# Designing a Binder for a ClpX-type ZB Domain

The target is a ClpX-type ZB domain-containing protein from Bradyrhizobium.

Target sequence: MKLPEIIRAAIQLSQANRTITFDQLNGLIETEKLEPEDIESLFAALRDAGINIVEAMNASPEVACSFCGKREPEILQLIAGAGGFICNECVQLCVGIIATQNPDWLDQHRQFLTTLPLEPKS

Starting binder sequence: NSIFERFIEFFEEAAELAEKFDEDASELVEEFKEIFERFYDEASSEEEIEFVFFLMMRQIRRLLREVLEENQ

This is the structural model for those sequences.
């Protein structure tokens, strides 16, 4: 979906009360590749239209990754924390960042994995 | 330090990771950071800031996955 179509859809979703929830907006964009300028343009257009982005009231939605917004079955696993959830794909990104910044940590992490009592398939 | 500084650290660390694969990818992460900084100054709530950061992290993860696939 192209950015003008996304903006039009967001405006239409907000018609009743000039608000759109984070879940509604995420539903329009979660599968889209957005460049930095697209994100800036999207929020500028919403602001120009007087649209407020709010939390869903009393919603009990399916749990989702607090980092990227994906839900099962789009991802393999969610891990719960005190303030939210993280998915296996975001864990991998975090490992990449930490390992790049901390070579000694990477060595420790590799050693940790070899000690895990994992069940081999063959 | 502040929550803002931690968000900025994420972008800087992600840019360093991206640079290992592709200079253009690293530059794109720096563009996300610059736009996030402007948005942080203009945002009306912490929820908006967190949502924008969430979107940018999703895009950065997608970018890095694409660059990894190209290097194979």
């Amino acid at each position: 979906m192209k950015l003008p179509e996304i903006i039009r859809a967001a405006i239409q979703l907000s018609q009743a009360n000039r608000t759109i929830t984070f879940d509604q907006l995420n539903g329009l964009i979660e599968t889209e590749k957005l460049e930095p300028e697209d994100i800036e343009s999207l929020f500028a257009a919403l602001r120009d239209a007087g649209i407020n982005i709010v939390e869903a009231m009393n919603a009990s939605p399916e749990v989702a990754c607090s980092f990227c917004g994906k839900r099962e079955p789009e991802i393999l696993q969610l891990i719960a924390g005190a303030g939210g959830f993280i998915c296996n794909e975001c864990v991998q990104l975090c490992v990449g960042i930490i390992a790049t910044q901390n070579p000694d940590w990477l060595d420790q992490h590799r050693q940790f994995l070899t000690t895990l009592p994992l069940e081999p398939k063959s | 330090n502040s929550i803002f500084e931690r968000f900025i650290e994420f972008f800087e660390e992600a840019a360093e990771l991206a640079e290992k694969f592709d200079e253009d990818a690293s530059e794109l992460v720096e563009e996300f950071k610059e736009i996030f900084e402007r948005f942080y100054d203009e945002a009306s709530s912490e929820e908006e800031i967190e949502f924008v950061f969430f979107l940018m992290m999703r895009q950065i993860r997608r970018l890095l996955r694409e660059v990894l696939e190209e290097n194979q």

Every structure and every binding outcome below is a computational prediction; nothing here was measured in an experiment.

## Glutamate 47 to aspartate

The starting design is the first incumbent, the best design so far. Substituting glutamate 47 to aspartate, on the binder's helix 3, is predicted to be neutral, so the incumbent stays. Glu47 packs on the target's Phe22. Asp47 keeps that contact and also packs on the target's Glu55, whose negative charge matches its own. The substitution shortens the side chain but keeps the acid, which may be why so little changes.

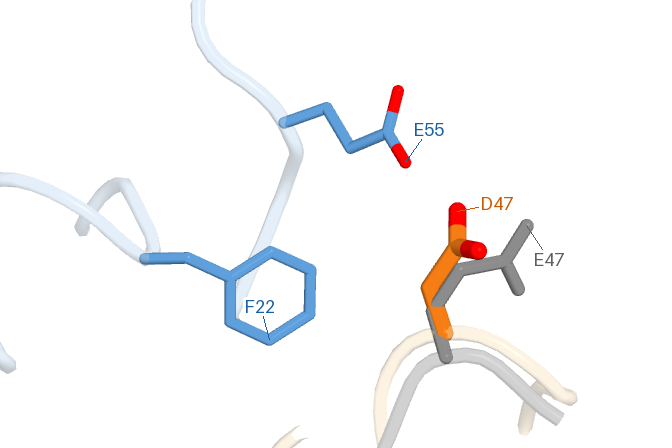
Glutamate 47 to aspartate, with the old side chain in gray, the new one in orange and the target's Phe22 and Glu55 in blue. Each close-up shows one of several predicted models, with close polar atoms joined by dashes; the text goes by what most predictions agree on, which may be fewer bonds.

## Glutamate 31 to arginine, phenylalanine 32 to tyrosine, glutamate 50 to lysine

This variant combines glutamate 31 to arginine and phenylalanine 32 to tyrosine, both on helix 2, with glutamate 50 to lysine on helix 3. It shows a large predicted gain and becomes the new incumbent. Arg31 still packs on the target's Pro36, as Glu31 does, and adds a salt bridge with Glu37. Tyr32 keeps the packing of Phe32 on Glu35, Pro36 and Ile39 while its side chain gains a hydrogen bond to the backbone of Leu34. Glu50 has no steady contact, whereas Lys50 packs on Phe22 and forms a salt bridge with Glu55. Exchanging acids for bases opposite target acids probably helps, but the three substitutions are not separated here.

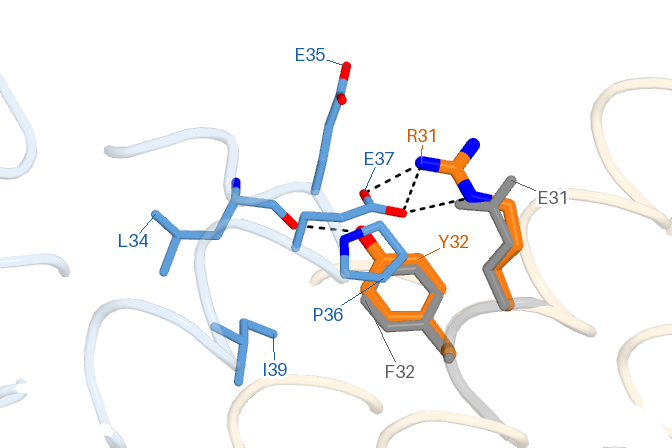
Glutamate 31 to arginine and phenylalanine 32 to tyrosine, beside the target's Leu34, Glu35, Pro36, Glu37 and Ile39.

## Phenylalanine 54 to glutamate, arginine 58 to glutamine, glutamine 59 to leucine

Three helix 3 positions change together: phenylalanine 54 to glutamate, arginine 58 to glutamine and glutamine 59 to leucine. The variant is much less likely to bind, by the model, and the incumbent is kept. In the incumbent, Phe54 packs on the target's Phe22, Ser66, Phe67, Cys68 and Gly69. Arg58 hydrogen-bonds to Asn26 and the backbone of Cys68, and Gln59 to the backbone of Glu32 and Leu34. The model cannot place this variant reliably, so its new contacts are unknown. Losing a large aromatic, a positive charge and a polar side chain together plausibly contributes, in shares that cannot be assigned.

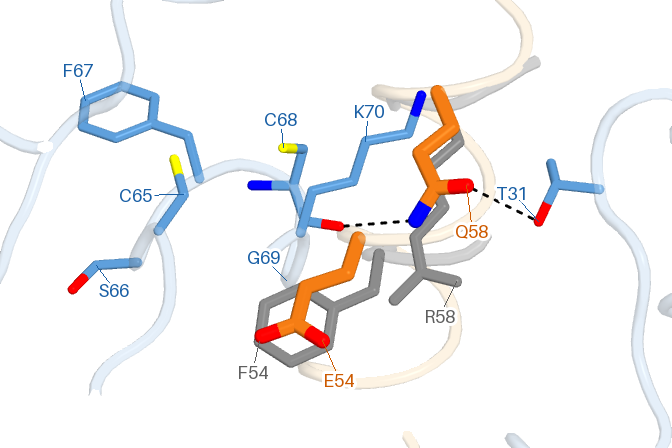
Phenylalanine 54 to glutamate and arginine 58 to glutamine, near target residues from Thr31 and Cys65 to Lys70.

## Tyrosine 32 to phenylalanine, glutamate 47 to phenylalanine, arginine 62 to glutamine

With tyrosine 32 to phenylalanine on helix 2, and glutamate 47 to phenylalanine and arginine 62 to glutamine on helix 3, predicted binding is reduced. The incumbent remains. Phe32 retains the packing of Tyr32 but not its hydrogen bond to the backbone of Leu34. Phe47 adds packing on the target's Ile53, Val54 and Glu55 to the existing contact with Phe22. Gln62 loses both the packing of Arg62 on Lys33 and its hydrogen bond to the backbone of Glu32. The extra nonpolar contact apparently does not make up for the polar contacts lost, though the variant cannot say which substitution matters most.

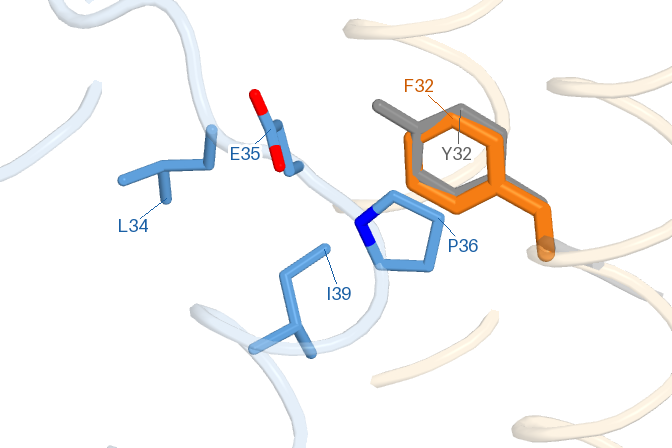
Tyrosine 32 to phenylalanine, facing the target's Leu34, Glu35, Pro36 and Ile39.

## Phenylalanine 54 to glycine

Phenylalanine 54 to glycine, tested alone on helix 3, leaves predicted binding unchanged, and the incumbent carries on. This is surprising: Phe54 packs on five target residues, while Gly54, with no side chain, only grazes Phe67 and Cys68. Elsewhere, Glu48 gains packing on Phe22, but Lys50 loses its salt bridge with Glu55. The contacts do not explain why so large a removal costs so little.

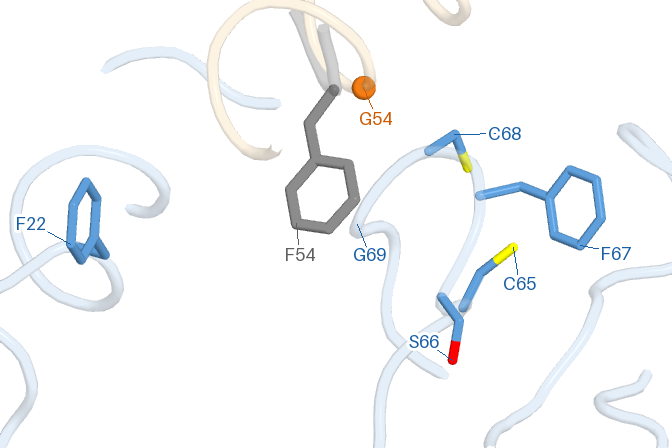
Phenylalanine 54 to glycine, at the target's Phe22 and the stretch from Cys65 to Gly69.

## Arginine 61 to lysine

Arginine 61 to lysine, a single substitution on helix 3, underperforms the incumbent in silico and is dropped. Both side chains pack on the target's Cys68, Glu89, Cys90 and Leu93, and both form a salt bridge with Glu89. The recorded losses lie nearby: Met57 no longer packs on Cys68 or Leu93, nor Arg58 on Cys68. Positive charge alone therefore seems insufficient at position 61; arginine's larger head group may suit the site better.

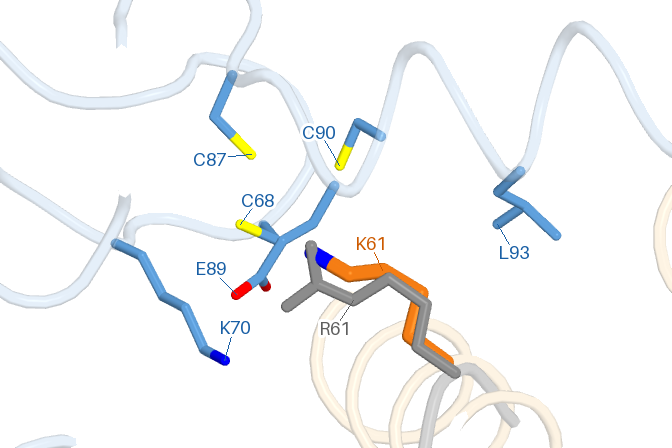
Arginine 61 to lysine, beside the target's Cys68, Lys70, Cys87, Glu89, Cys90 and Leu93.

## Glutamate 16 to aspartate, lysine 20 to arginine, arginine 61 to phenylalanine

Glutamate 16 to aspartate and lysine 20 to arginine on helix 1, joined with arginine 61 to phenylalanine on helix 3, are together predicted to be deleterious. The incumbent holds. Glu16 hydrogen-bonds to the target's Gln101 and Lys20 packs on Thr100; neither replacement keeps a steady contact. Phe61 also loses everything Arg61 has, including the salt bridge with Glu89. The whole binder shifts in the model, and Phe10 leaves Leu93 and Ile97. An uncharged ring cannot pair with Glu89, which may contribute, but the effects are not separable.

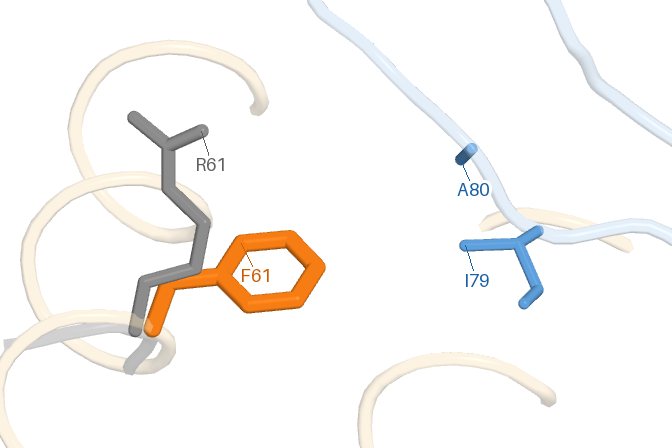
Arginine 61 to phenylalanine, with the old binder laid onto the new pose and the target's Ile79 and Ala80 shown.

## Glutamate 47 to threonine

Glutamate 47 to threonine on helix 3 is predicted to be beneficial by itself, and the variant becomes the incumbent. Glu47 packs on the target's Phe22; Thr47 packs instead on Ile53 and Val54. A small side chain without charge probably suits these nonpolar neighbors better than an acid does.

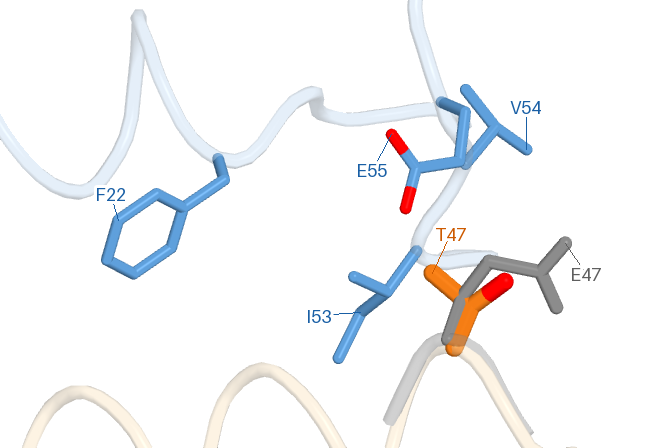
Glutamate 47 to threonine, near the target's Phe22, Ile53, Val54 and Glu55.

## Methionine 57 to arginine

Methionine 57 to arginine on helix 3 brings a predicted loss, so the incumbent is unchanged. Met57 packs on the target's Phe67, Cys68, Cys90 and Leu93, while Arg57 finds no steady contact. On helix 1, Phe10 also loses Leu93 and Ile97, and Glu13 loses Ile97. A charged side chain is likely a poor replacement for a nonpolar one in this largely nonpolar pocket.

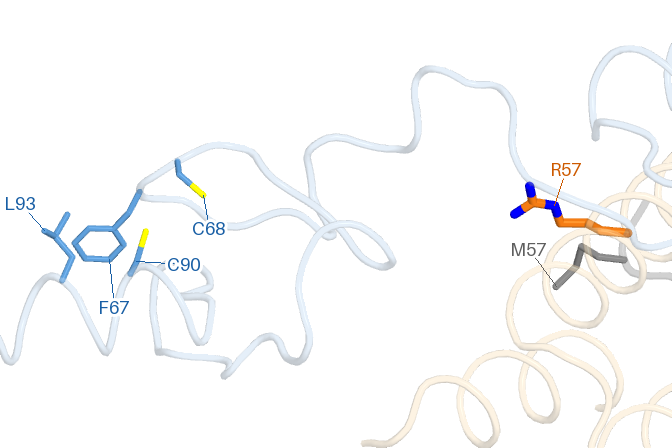
Methionine 57 to arginine, at the target's Phe67, Cys68, Cys90 and Leu93.

## Arginine 38 to lysine, glutamine 59 to alanine, leucine 64 to arginine

Arginine 38 to lysine on helix 2 is combined with glutamine 59 to alanine and leucine 64 to arginine on helix 3. The model predicts a large loss, and the incumbent stands. There, Arg38 forms a salt bridge with the target's Glu40, Gln59 packs on Lys33 and Leu34 and hydrogen-bonds to the backbone of Leu34, and Leu64 lightly touches Leu93. The variant's pose is too uncertain for its contacts to be read. Alanine cannot make glutamine's side-chain hydrogen bond, one possible reason among three substitutions.

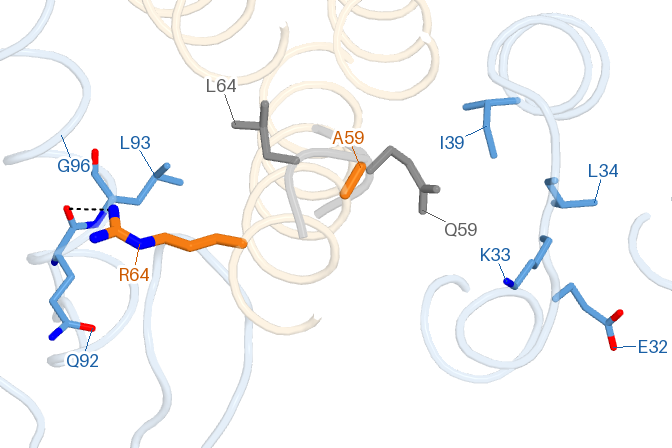
Glutamine 59 to alanine and leucine 64 to arginine, near the target's Lys33, Leu34 and Leu93.

## Leucine 55 to isoleucine

Leucine 55 to isoleucine on helix 3 makes no real difference to predicted binding, and the incumbent is retained. Leu55 packs on the target's Phe22, Ile29 and Phe43. Ile55 gives up Phe22 but gains Ile39. The two side chains are equally nonpolar and similar in size, which fits the even result.

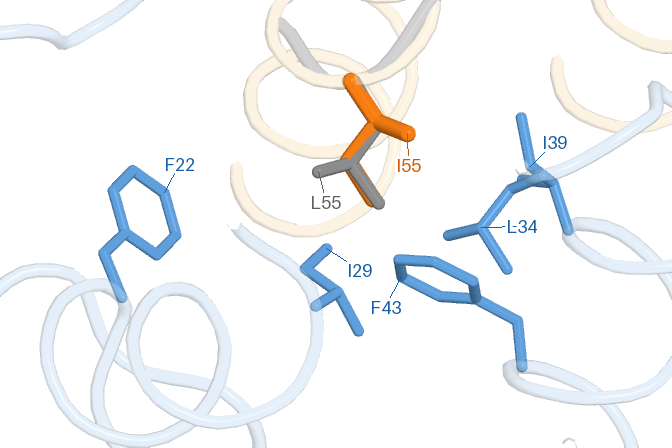
Leucine 55 to isoleucine, among the target's Phe22, Ile29, Leu34, Ile39 and Phe43.

## Arginine 58 to glutamate

Arginine 58 to glutamate, made alone on helix 3, is far less likely to bind, by the model. The incumbent stays in place. Arg58 packs on the target's Phe22, Cys68 and Lys70 and hydrogen-bonds to Asn26 and the backbone of Cys68. Glu58 replaces all this with one salt bridge to Lys70. That favorable charge pair evidently does not compensate; the shorter acid probably cannot span the same set of partners.

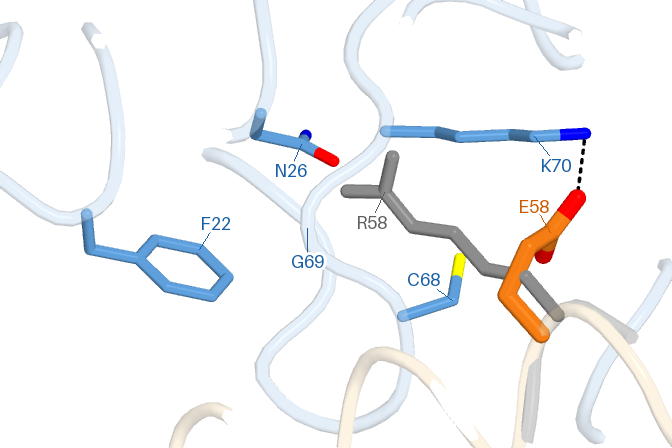
Arginine 58 to glutamate, near the target's Phe22, Asn26, Cys68, Gly69 and Lys70.

## Glutamine 59 to glutamate, arginine 61 to lysine, arginine 62 to lysine

Glutamine 59 to glutamate, arginine 61 to lysine and arginine 62 to lysine, all on helix 3, together give a large predicted loss. The incumbent survives. Glu59 keeps the packing of Gln59 on the target's Lys33 and Leu34 and its hydrogen bond to the backbone of Leu34. Lys61 keeps the salt bridge with Glu89. Lys62 exchanges a hydrogen bond to the backbone of Thr31 for one to that of Glu32, but loses the packing of Arg62 on Lys33. These modest changes do not account for the size of the drop.

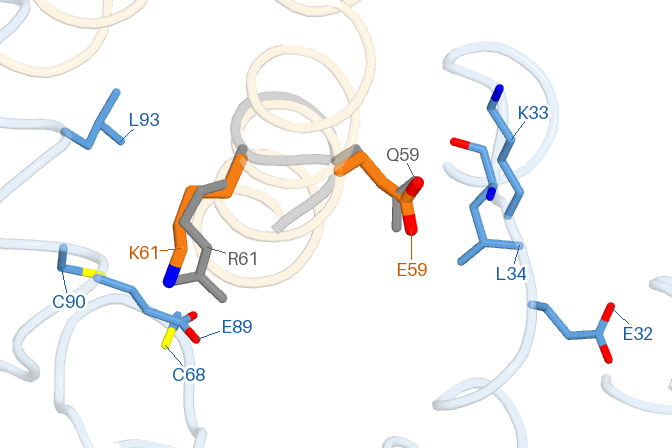
Glutamine 59 to glutamate and arginine 61 to lysine, beside the target's Lys33, Leu34, Cys68 and Glu89.

## Valine 52 to leucine

Valine 52 to leucine on helix 3 outperforms the incumbent in silico and takes its place. Both side chains pack on the target's Phe43. Nearby, Phe39 gains packing on Ala44, while Thr47 swaps its packing on Ile53 and Val54 for packing on Phe22 and a hydrogen bond to the backbone of Ile53. The larger leucine probably offers Phe43 more nonpolar surface.

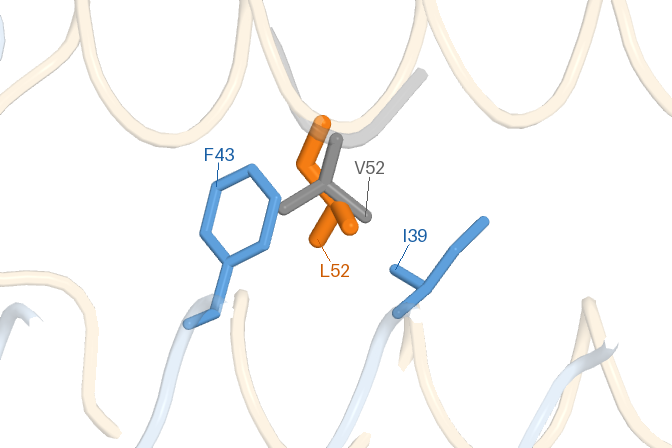
Valine 52 to leucine, at the target's Ile39 and Phe43.

## Alanine 14 to leucine, leucine 17 to tyrosine, phenylalanine 54 to asparagine

Alanine 14 to leucine and leucine 17 to tyrosine on helix 1, with phenylalanine 54 to asparagine on helix 3, amount to a neutral change by prediction. The incumbent is kept. Leu14 packs on the target's Leu93 and Ile97, where Ala14 hardly reaches Ile97. Tyr17 extends the packing of Leu17 on Gly96 and Ile97 to Leu93 and Thr100. Asn54 trades much of Phe54's packing for hydrogen bonds to the backbone of Ser66 and Phe67. Gains and losses may offset one another, but the variant cannot show this.

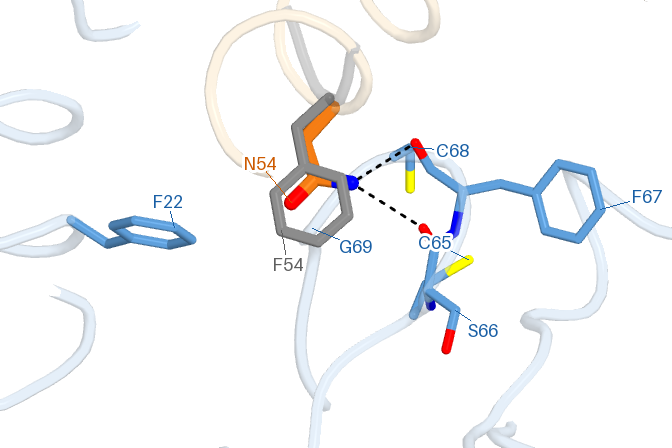
Phenylalanine 54 to asparagine, at the target's Phe22 and the stretch from Cys65 to Gly69.

## Serine 44 to tyrosine, phenylalanine 54 to asparagine, leucine 55 to valine

Serine 44 to tyrosine, in the loop before helix 3, accompanies phenylalanine 54 to asparagine and leucine 55 to valine on that helix. Predicted binding is greatly reduced, and the incumbent remains. Ser44 has no steady contact; Tyr44 packs on the target's Phe43 and Arg47. Asn54 again hydrogen-bonds to the backbone of Ser66 and Phe67. Val55 keeps Ile29 but exchanges Phe43 for Ile39. Phe39 loses Ala44 and Arg47, so the bulky Tyr44 may disturb its neighbor, though no single substitution can be blamed.

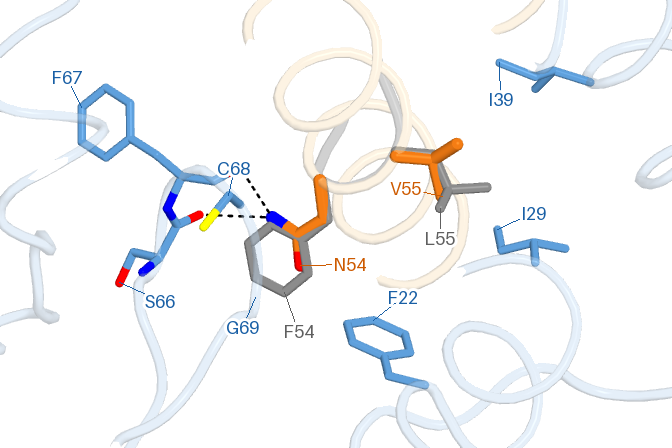
Phenylalanine 54 to asparagine and leucine 55 to valine, near the target's Phe22, Ile29, Ile39 and Phe67.

## Alanine 14 to arginine, tyrosine 32 to glutamate, phenylalanine 39 to aspartate

Alanine 14 to arginine on helix 1 joins tyrosine 32 to glutamate and phenylalanine 39 to aspartate on helix 2. The variant falls far below the incumbent in predicted binding and is set aside. In the incumbent, Tyr32 packs on the target's Glu35, Pro36 and Ile39 and hydrogen-bonds to the backbone of Leu34, while Phe39 packs on Glu40, Phe43, Ala44 and Arg47. The variant has no dependable pose to compare. Placing new acids near the target's Glu35 and Glu40 is a plausible part of the problem.

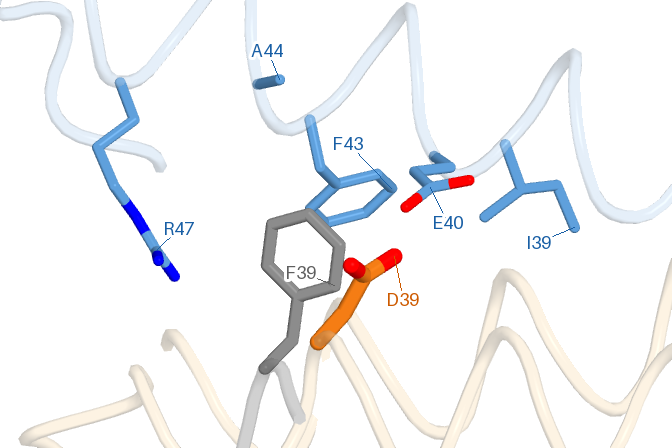
Phenylalanine 39 to aspartate, laid onto the earlier design's pose near the target's Glu40, Phe43, Ala44 and Arg47.

## Alanine 43 to isoleucine

Alanine 43 to isoleucine, in the loop between helices 2 and 3, is predicted to be deleterious, leaving the incumbent in place. Ala43 only brushes the target's Arg47, whereas Ile43 packs on Phe43. Yet the binder's Phe39 loses its packing on Ala44 and Arg47. The bulkier side chain may crowd this corner, costing more than its own contact returns.

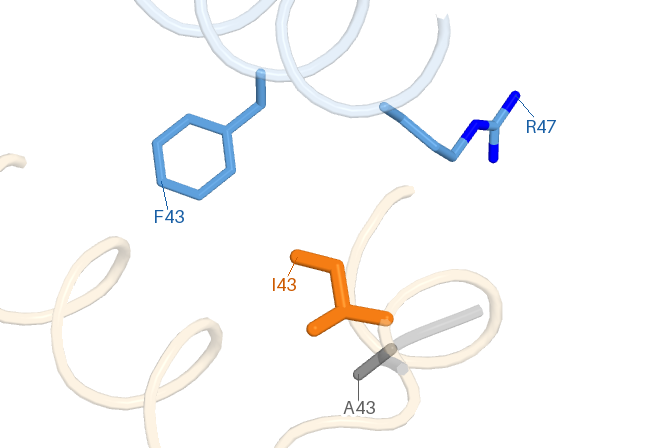
Alanine 43 to isoleucine, beside the target's Phe43 and Arg47.

## The overall best design

The best design is the incumbent that carries arginine 31, tyrosine 32, threonine 47, lysine 50 and leucine 52. Its predicted binding is far better than that of the starting design.

Best binder sequence: NSIFERFIEFFEEAAELAEKFDEDASELVERYKEIFERFYDEASSETEIKFLFFLMMRQIRRLLREVLEENQ

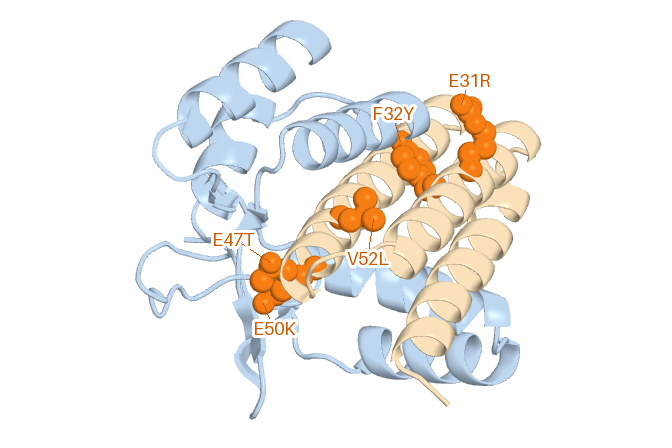
The whole complex, with the target in pale blue, the binder in pale orange and the side chains that differ from the start as orange spheres.

## What this target wants from a binder

The predictions favor a helix 3 that carries most of the interface. Arginine is preferred at 58, where glutamate alone costs a great deal, and at 61, where even lysine is worse. Position 57 calls for a nonpolar side chain such as methionine, not arginine. Leucine at 52 improves on valine against the target's Phe43, and 55 accepts leucine or isoleucine. At 47, small, uncharged threonine outdoes glutamate. Position 54 is more forgiving than its many contacts suggest, since glycine alone is neutral there.

On helix 2, arginine 31 and tyrosine 32 face an acidic, partly nonpolar edge around the target's Glu35, Pro36 and Glu37. They arrive with lysine 50, which faces Glu55, so the credit is shared. Phenylalanine 39 supplies nonpolar packing around the target's Phe43, and alanine 43 appears to leave it room.

Some advice must stay tentative. Every variant that changes glutamine 59 is much worse, and both that change arginine 62 also lose, but always alongside other substitutions. Keeping these residues is the cautious choice. The predictions also advise against adding acids beside the target's own acids, and against judging a substitution by its number of contacts alone.